An antibody approaching this site on a gene transfer agent family protein had to satisfy two kinds of chemistry at once. The target's helices offered phenylalanine, leucine and methionine side chains, which favor burial, while nearby aspartates and glutamates needed water or polar partners. The problem was to cover the first group without stranding the second.

The target sequence was: MDFDDQLRRYFATDDLMSVTPDVLASGIEHMRVDFGLAQDGERRFALWAMLHMFGAAPDLDVAFDNEEDRNSARNLMELLERAAPE

The starting antibody Fv was: VH: QVQLEQSGAEVKKPGSSVKVSCKASGPILIYYYISWVRQAPGQGLEWMGRINSTSGTANYAQKFQGRVTFTADKSTATSYMELRSLKSEDTAVYYCARSIVLSRSNAFKVWGLGTTVTVSS VL: DIVMTQSPLSLPVIPGEPASISCRSSQSLLDSNGYNYLDWYLQKPGQSPQLLIYLASTRASGVPDRFSGSGSGTDFTLTISRVEAEDVGVYYCLQNTQRLPYTFGGGTKLEIK

Here is the predicted structure of the unmutated complex.
Amino acid sequence: MDFDDQLRRYFATDDLMSVTPDVLASGIEHMRVDFGLAQDGERRFALWAMLHMFGAAPDLDVAFDNEEDRNSARNLMELLERAAPE
Amino acid sequence: QVQLEQSGAEVKKPGSSVKVSCKASGPILIYYYISWVRQAPGQGLEWMGRINSTSGTANYAQKFQGRVTFTADKSTATSYMELRSLKSEDTAVYYCARSIVLSRSNAFKVWGLGTTVTVSS
Amino acid sequence: DIVMTQSPLSLPVIPGEPASISCRSSQSLLDSNGYNYLDWYLQKPGQSPQLLIYLASTRASGVPDRFSGSGSGTDFTLTISRVEAEDVGVYYCLQNTQRLPYTFGGGTKLEIK
């Protein structure tokens, strides 16, 4: 469930520098399809986080049908905008 | 292919300032750090600090604290390093390098080509 | 600050033979998450540094499998199983633990005999 593992799954590499725009667009679309089909809450959240890193995530009300998951997503958004964890 | 495009070479007088830019071409990823690394002629690599590209929050190596400022313009995917009160010892190639905020690793997977700054009277 | 010490400073090799470069840190680079925060970079003549190995032993995408990293804690090794002419340049280790600042080793110049 690591970010680099998900990159390898959807882009066949953990190095976005080597990914062409067409491969990037295709990988994002595959993530969107998998997100729509995901029933496991942990996998669904991981896919949402990946899509969010690319600016391609659906709105929280569309993405999640409960407030706990929406709050977890908001907390991740805040974390991504901080400096180092300390 | 993601690349970091840096501004051109600079020749500066002691006591002046320099501002070097670093633009990510084709930026789909919106959360990353830009680190600045310099290399004096014939010398090794020296980490100067980093900036969060989204929040603008920066961390500086103590050696540069008070003399360097990092800024970022999220709308243009461009980060800047300004070094003030230049001395001849600041003559170096200045690189920008990118790492990913969400990644477990802090590795610099993408590097700019470097900007040569020469400080001489 | 964590001090990084590389050896040797210069490493002449014959093409086709193996090479090893050592990096030692003044403090452990092993994080509580179980990973060692030690990278290896190559700077070929006239070029920017490029990533070879991260988290001590993970090869970056596109890096030939003749490059491998090993070690834990304070002692780390980069191994090239068969040196090729394109491998010439200066090799740097970098510690990038959460304790800022990040610090580079002094470099090891690999050159063909």

Structures and effects alike came from computation, and none was measured by experiment. Numbering runs sequentially along each chain; antibody residues are marked VH or VL, and unmarked residues belong to the target.

The first mutant carried VL N33D, in CDR-L1, and computed binding stayed about level. Neither the amide nor the carboxylate kept a steady contact with the target, so the added charge was probably too remote to matter. The starting design was retained.

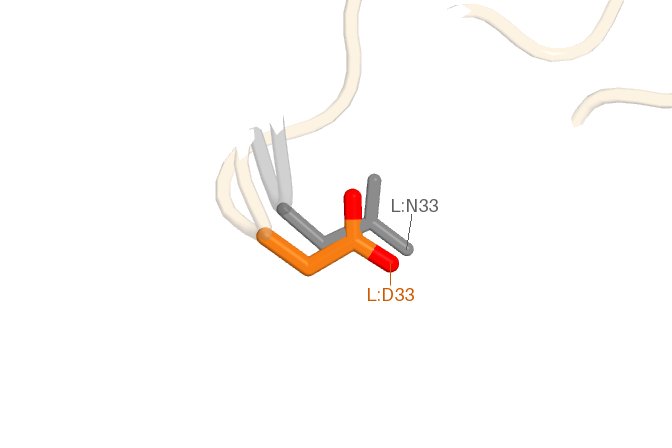
The VL N33D swap, with the old side chain gray and the new one orange; target residues, blue in these close-ups, are too distant to appear here. In every panel, a dashed line is a polar contact in that particular model; only those that persist from model to model count as bonds in the text.

With VH S55R, in CDR-H2, computed binding went down. The serine had rested against E81 and hydrogen-bonded to its backbone, whereas the arginine mutant could not be placed reliably. Although a cation beside a glutamate looks attractive, this spot may have needed a short side chain to reach the main chain. Serine stayed.

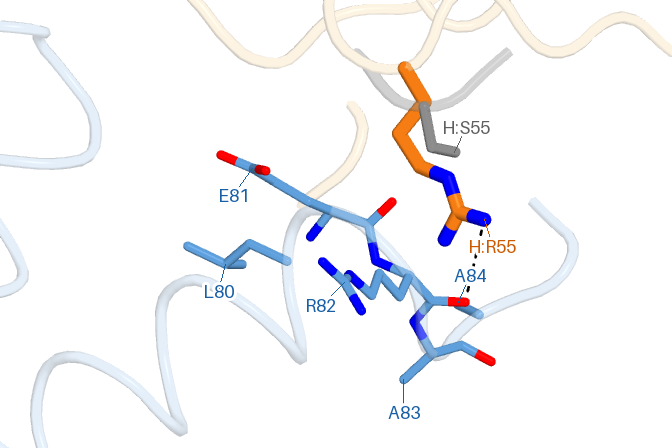
VH S55R beside target residues L80 to A84.

VH K109G, in CDR-H3, left computed binding essentially unchanged. The lysine's salt bridge to D4 disappeared, and glycine only grazed M17. However, VH R104 picked up a salt bridge to D4 while losing its close fit against D2, so a neighboring cation may have compensated. The swap was not kept.

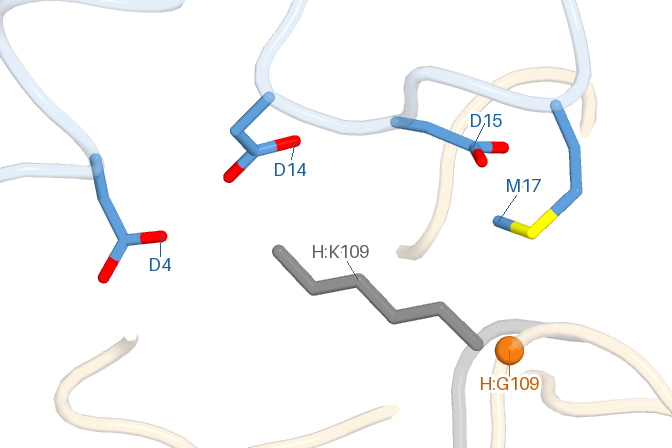
VH K109G with target residues D4, D14, D15 and M17.

The CDR-H1 swap VH I28P made little difference to computed binding. Isoleucine had lain against L24 and F54, and proline reached only L24. That contact with F54 therefore seemed dispensable, but proline offered no advantage and was set aside.

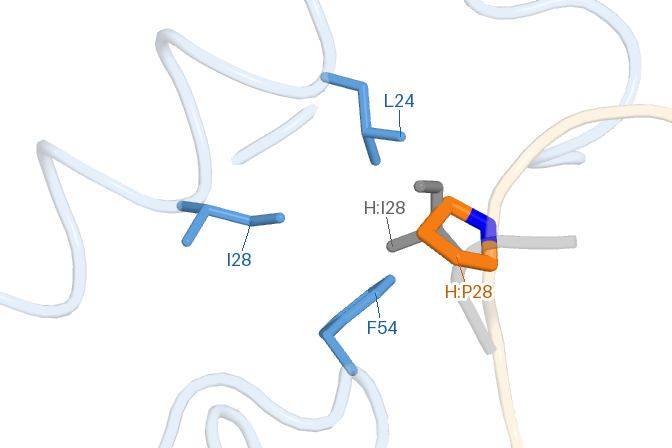
VH I28P near target residues L24, I28 and F54.

For VH V110M, in CDR-H3, computed binding held steady. Both side chains leaned on M17, and the longer methionine found no additional partner. Either nonpolar residue apparently served, and valine remained.

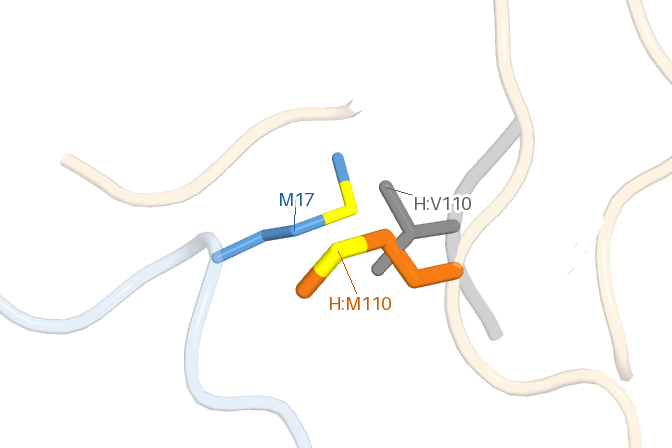
VH V110M next to target residue M17.

Computed binding fell with VH L102Y, also in CDR-H3. Leucine had nestled among F3, M53 and L80, and with tyrosine the modelled complex became uncertain. A rigid ring tipped with a hydroxyl was plausibly too large or too polar for this hydrophobic cluster, so leucine was kept.

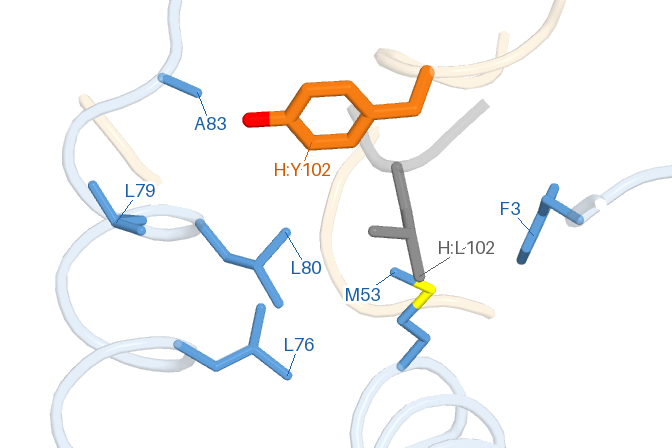
VH L102Y among target residues F3, M53, L76, L79, L80 and A83.

VL Q98W, in CDR-L3, lowered computed binding. Glutamine had merely brushed P85 and E86 at the target's C-terminus, and the tryptophan mutant yielded no dependable structure. The bulky indole may have crowded the tail, though such faint contacts gave little evidence for a cause. The swap was discarded.

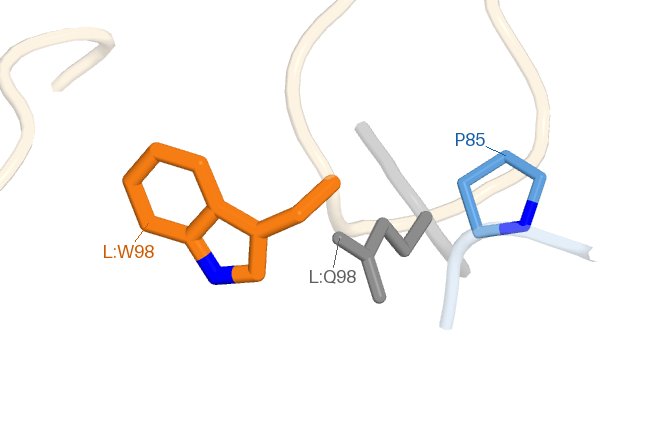
VL Q98W beside target residue P85.

When CDR-H2 received VH T54D, computed binding dropped. Threonine had sat against E81, while the aspartate mutant had no trustworthy binding arrangement. Repulsion between neighboring carboxylates was the likely reason, and the starting sequence remained the best design so far.

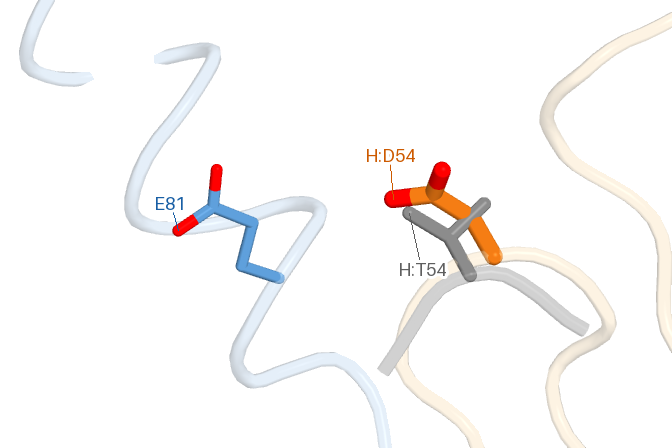
VH T54D facing target residue E81.

VH I30K, in CDR-H1, raised computed binding. The backbone hydrogen bond to M53 survived, and lysine also settled against that residue, as its long hydrocarbon stem allows. Elsewhere, VH N52 gained a hydrogen bond to the E81 backbone and VH K109 drew against D14. Positive charge may also have suited the acidic target, although the new lysine formed no salt bridge. This became the best design so far.

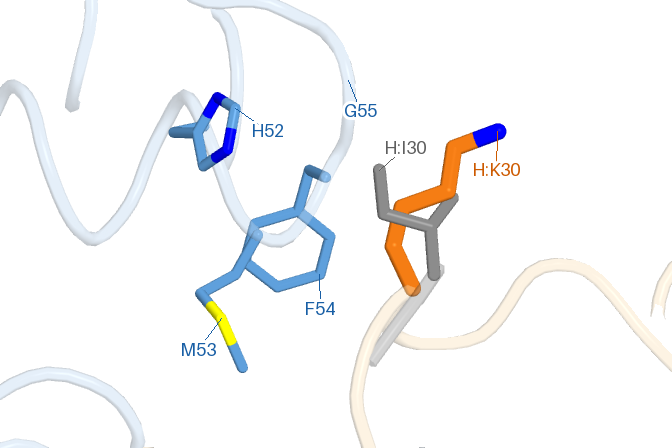
VH I30K alongside target residues H52, M53, F54 and G55.

On that background, VH K109R produced no appreciable change in computed binding. Lysine by then formed salt bridges with D4 and D14; arginine preserved them and added a hydrogen bond to the D14 backbone, while VH L102 lost touch with A49. The cations appeared interchangeable, and lysine stayed.

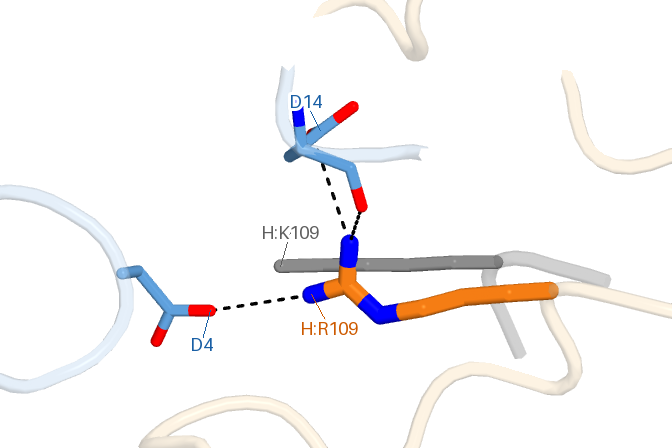
VH K109R with target residues D4 and D14.

Computed binding went up with VH L29V, in CDR-H1. Leucine had contacted L16, M53 and F54, and the shorter valine retained only M53 and F54. VH R104 exchanged its salt bridge with D2 for a hydrogen bond from its own backbone, and VH Y33 lost a hydrogen bond to the A83 backbone. These changes did not readily explain the gain, but valine was carried forward.

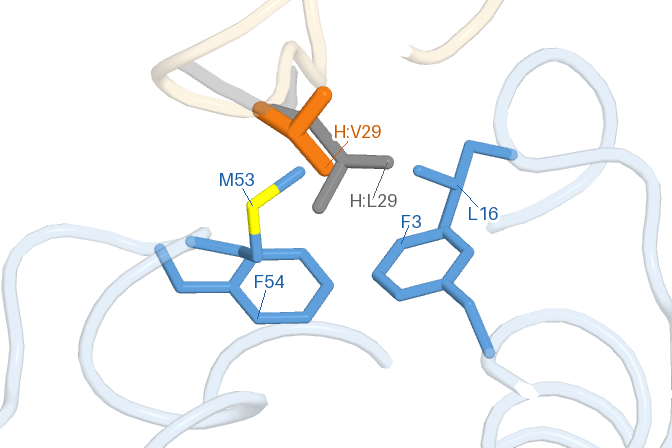
VH L29V among target residues F3, L16, M53 and F54.

The next mutant added VL A60I, in CDR-L2, and computed binding rose. Alanine had scarcely reached D14, whereas isoleucine lay against D15, and the adjacent VL S61 closed in on T13. Even an acidic loop offers carbon atoms to cover, and a better fit there may have outweighed the hydrogen bonds lost from VH Y33, VH R50 and VH N52 to the backbone of E81 to A83. Isoleucine joined the best design so far.

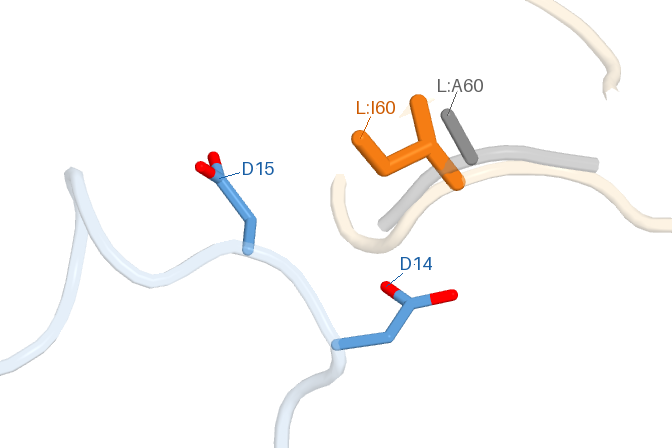
VL A60I next to target residues D14 and D15.

VL Y102F, in CDR-L3, was neutral for computed binding. Neither ring made a lasting contact with the target, so removing the hydroxyl presumably cost the interface nothing. Tyrosine was retained.

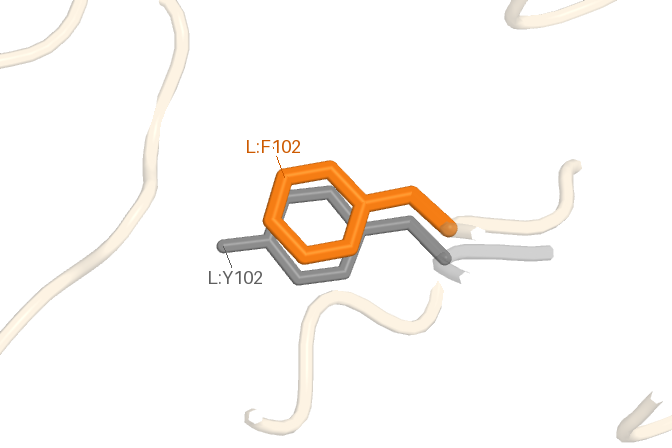
VL Y102F, with no target residue near enough to be drawn.

After VH P27N, in CDR-H1, computed binding declined. Proline had lightly touched L16, V19 and L24, and asparagine held no steady contact. VH V29 also lost F54, and the framework residue VH Q3 lost M17. The rigid proline may have held the loop in a shape that supported those contacts, and it was left in place.

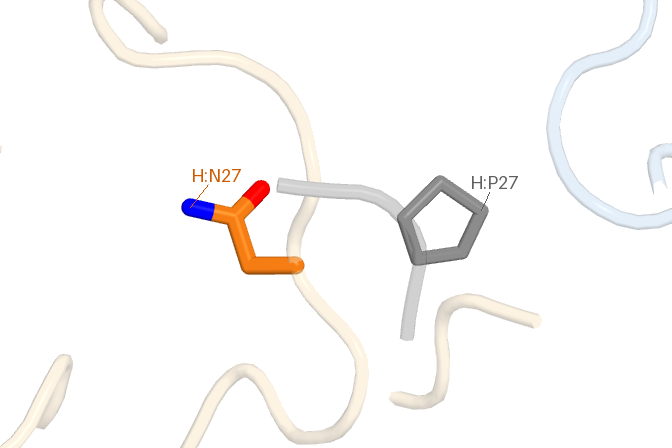
VH P27N, with the old binder laid onto the new pose and no target residue close enough to show.

The reversion VH V29L left computed binding about where it was. Valine in this background had touched F54, while leucine reached F3, L16, M53 and F54, and VH Q3 lost M17. More contact again brought no predicted benefit. Valine stayed, although the tie suggested that its earlier advantage was uncertain or depended on the rest of the design.

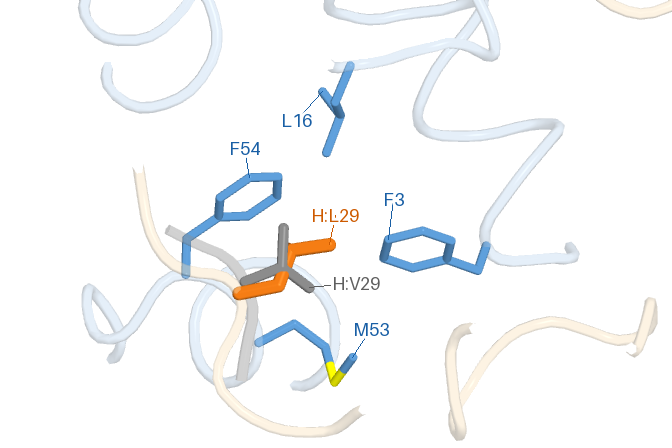
VH V29L among target residues F3, L16, M53 and F54.

With VH R50L, in CDR-H2, computed binding increased. Arginine had only skimmed A84, and leucine was similarly peripheral to A83 and A84. The larger changes lay nearby: VH Y33 regained a hydrogen bond to the R82 backbone and rested on A84, and VH N52 moved against E81 as VH Y31 left it. Removing a long, charged side chain that had no salt bridge to the target may have let the tail settle more closely. The swap was kept.

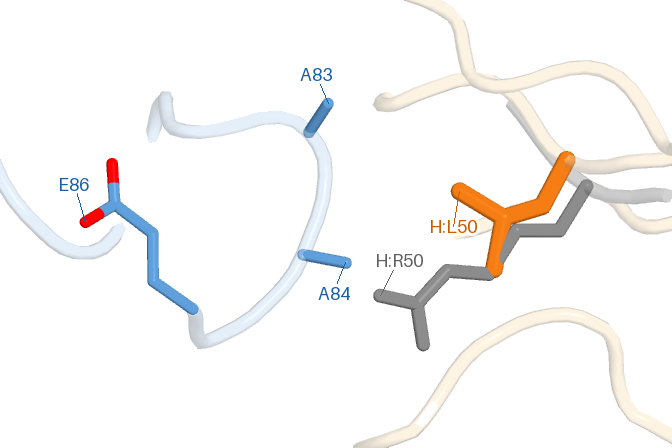
VH R50L near target residues A83, A84 and E86.

That mutant was the best overall, combining VH L29V, VH I30K, VH R50L and VL A60I. Its computed binding was far above that of the starting design, and its interface was predicted with confidence.

The final sequence was: VH: QVQLEQSGAEVKKPGSSVKVSCKASGPIVKYYYISWVRQAPGQGLEWMGLINSTSGTANYAQKFQGRVTFTADKSTATSYMELRSLKSEDTAVYYCARSIVLSRSNAFKVWGLGTTVTVSS VL: DIVMTQSPLSLPVIPGEPASISCRSSQSLLDSNGYNYLDWYLQKPGQSPQLLIYLASTRISGVPDRFSGSGSGTDFTLTISRVEAEDVGVYYCLQNTQRLPYTFGGGTKLEIK

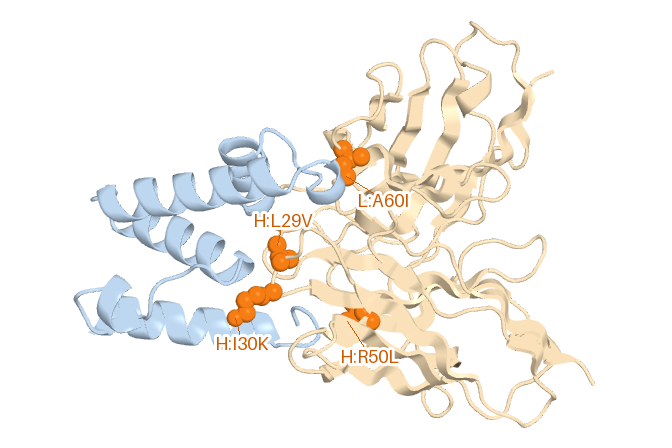
The whole final complex, with the target pale blue, the binder pale orange and the side chains that differ from the start as orange spheres.

Taken together, the predictions favored an aliphatic center, with VH I100, VH V101 and VH L102 covering F3, M53 and L80 between them. In CDR-H1, they favored proline at VH 27, valine or leucine at VH 29 against M53 and F54, and lysine at VH 30 along M53. VH Y31 hydrogen-bonded to H52 and helped cover the center, though it was never varied.

At the C-terminal end of the target, the modelled interface relied on hydrogen bonds to the backbone of L80 to A83, supplied by VH Y33, VH N52 and VH S55. Small, neutral polar residues were preferred at VH 54 and VH 55, and leucine over arginine at VH 50. On the acidic side, VH R104 and VH K109 paired with D2 and D4, although the latter cation was dispensable in the starting design. VL Y54 and VL S61 offered hydroxyls to the T13 and D14 loop, and isoleucine was favored at VL 60 against D15.

The changes to avoid, by these predictions, were tyrosine at VH 102, tryptophan at VL 98, an acid at VH 54 facing E81, arginine at VH 55 and asparagine in place of VH P27.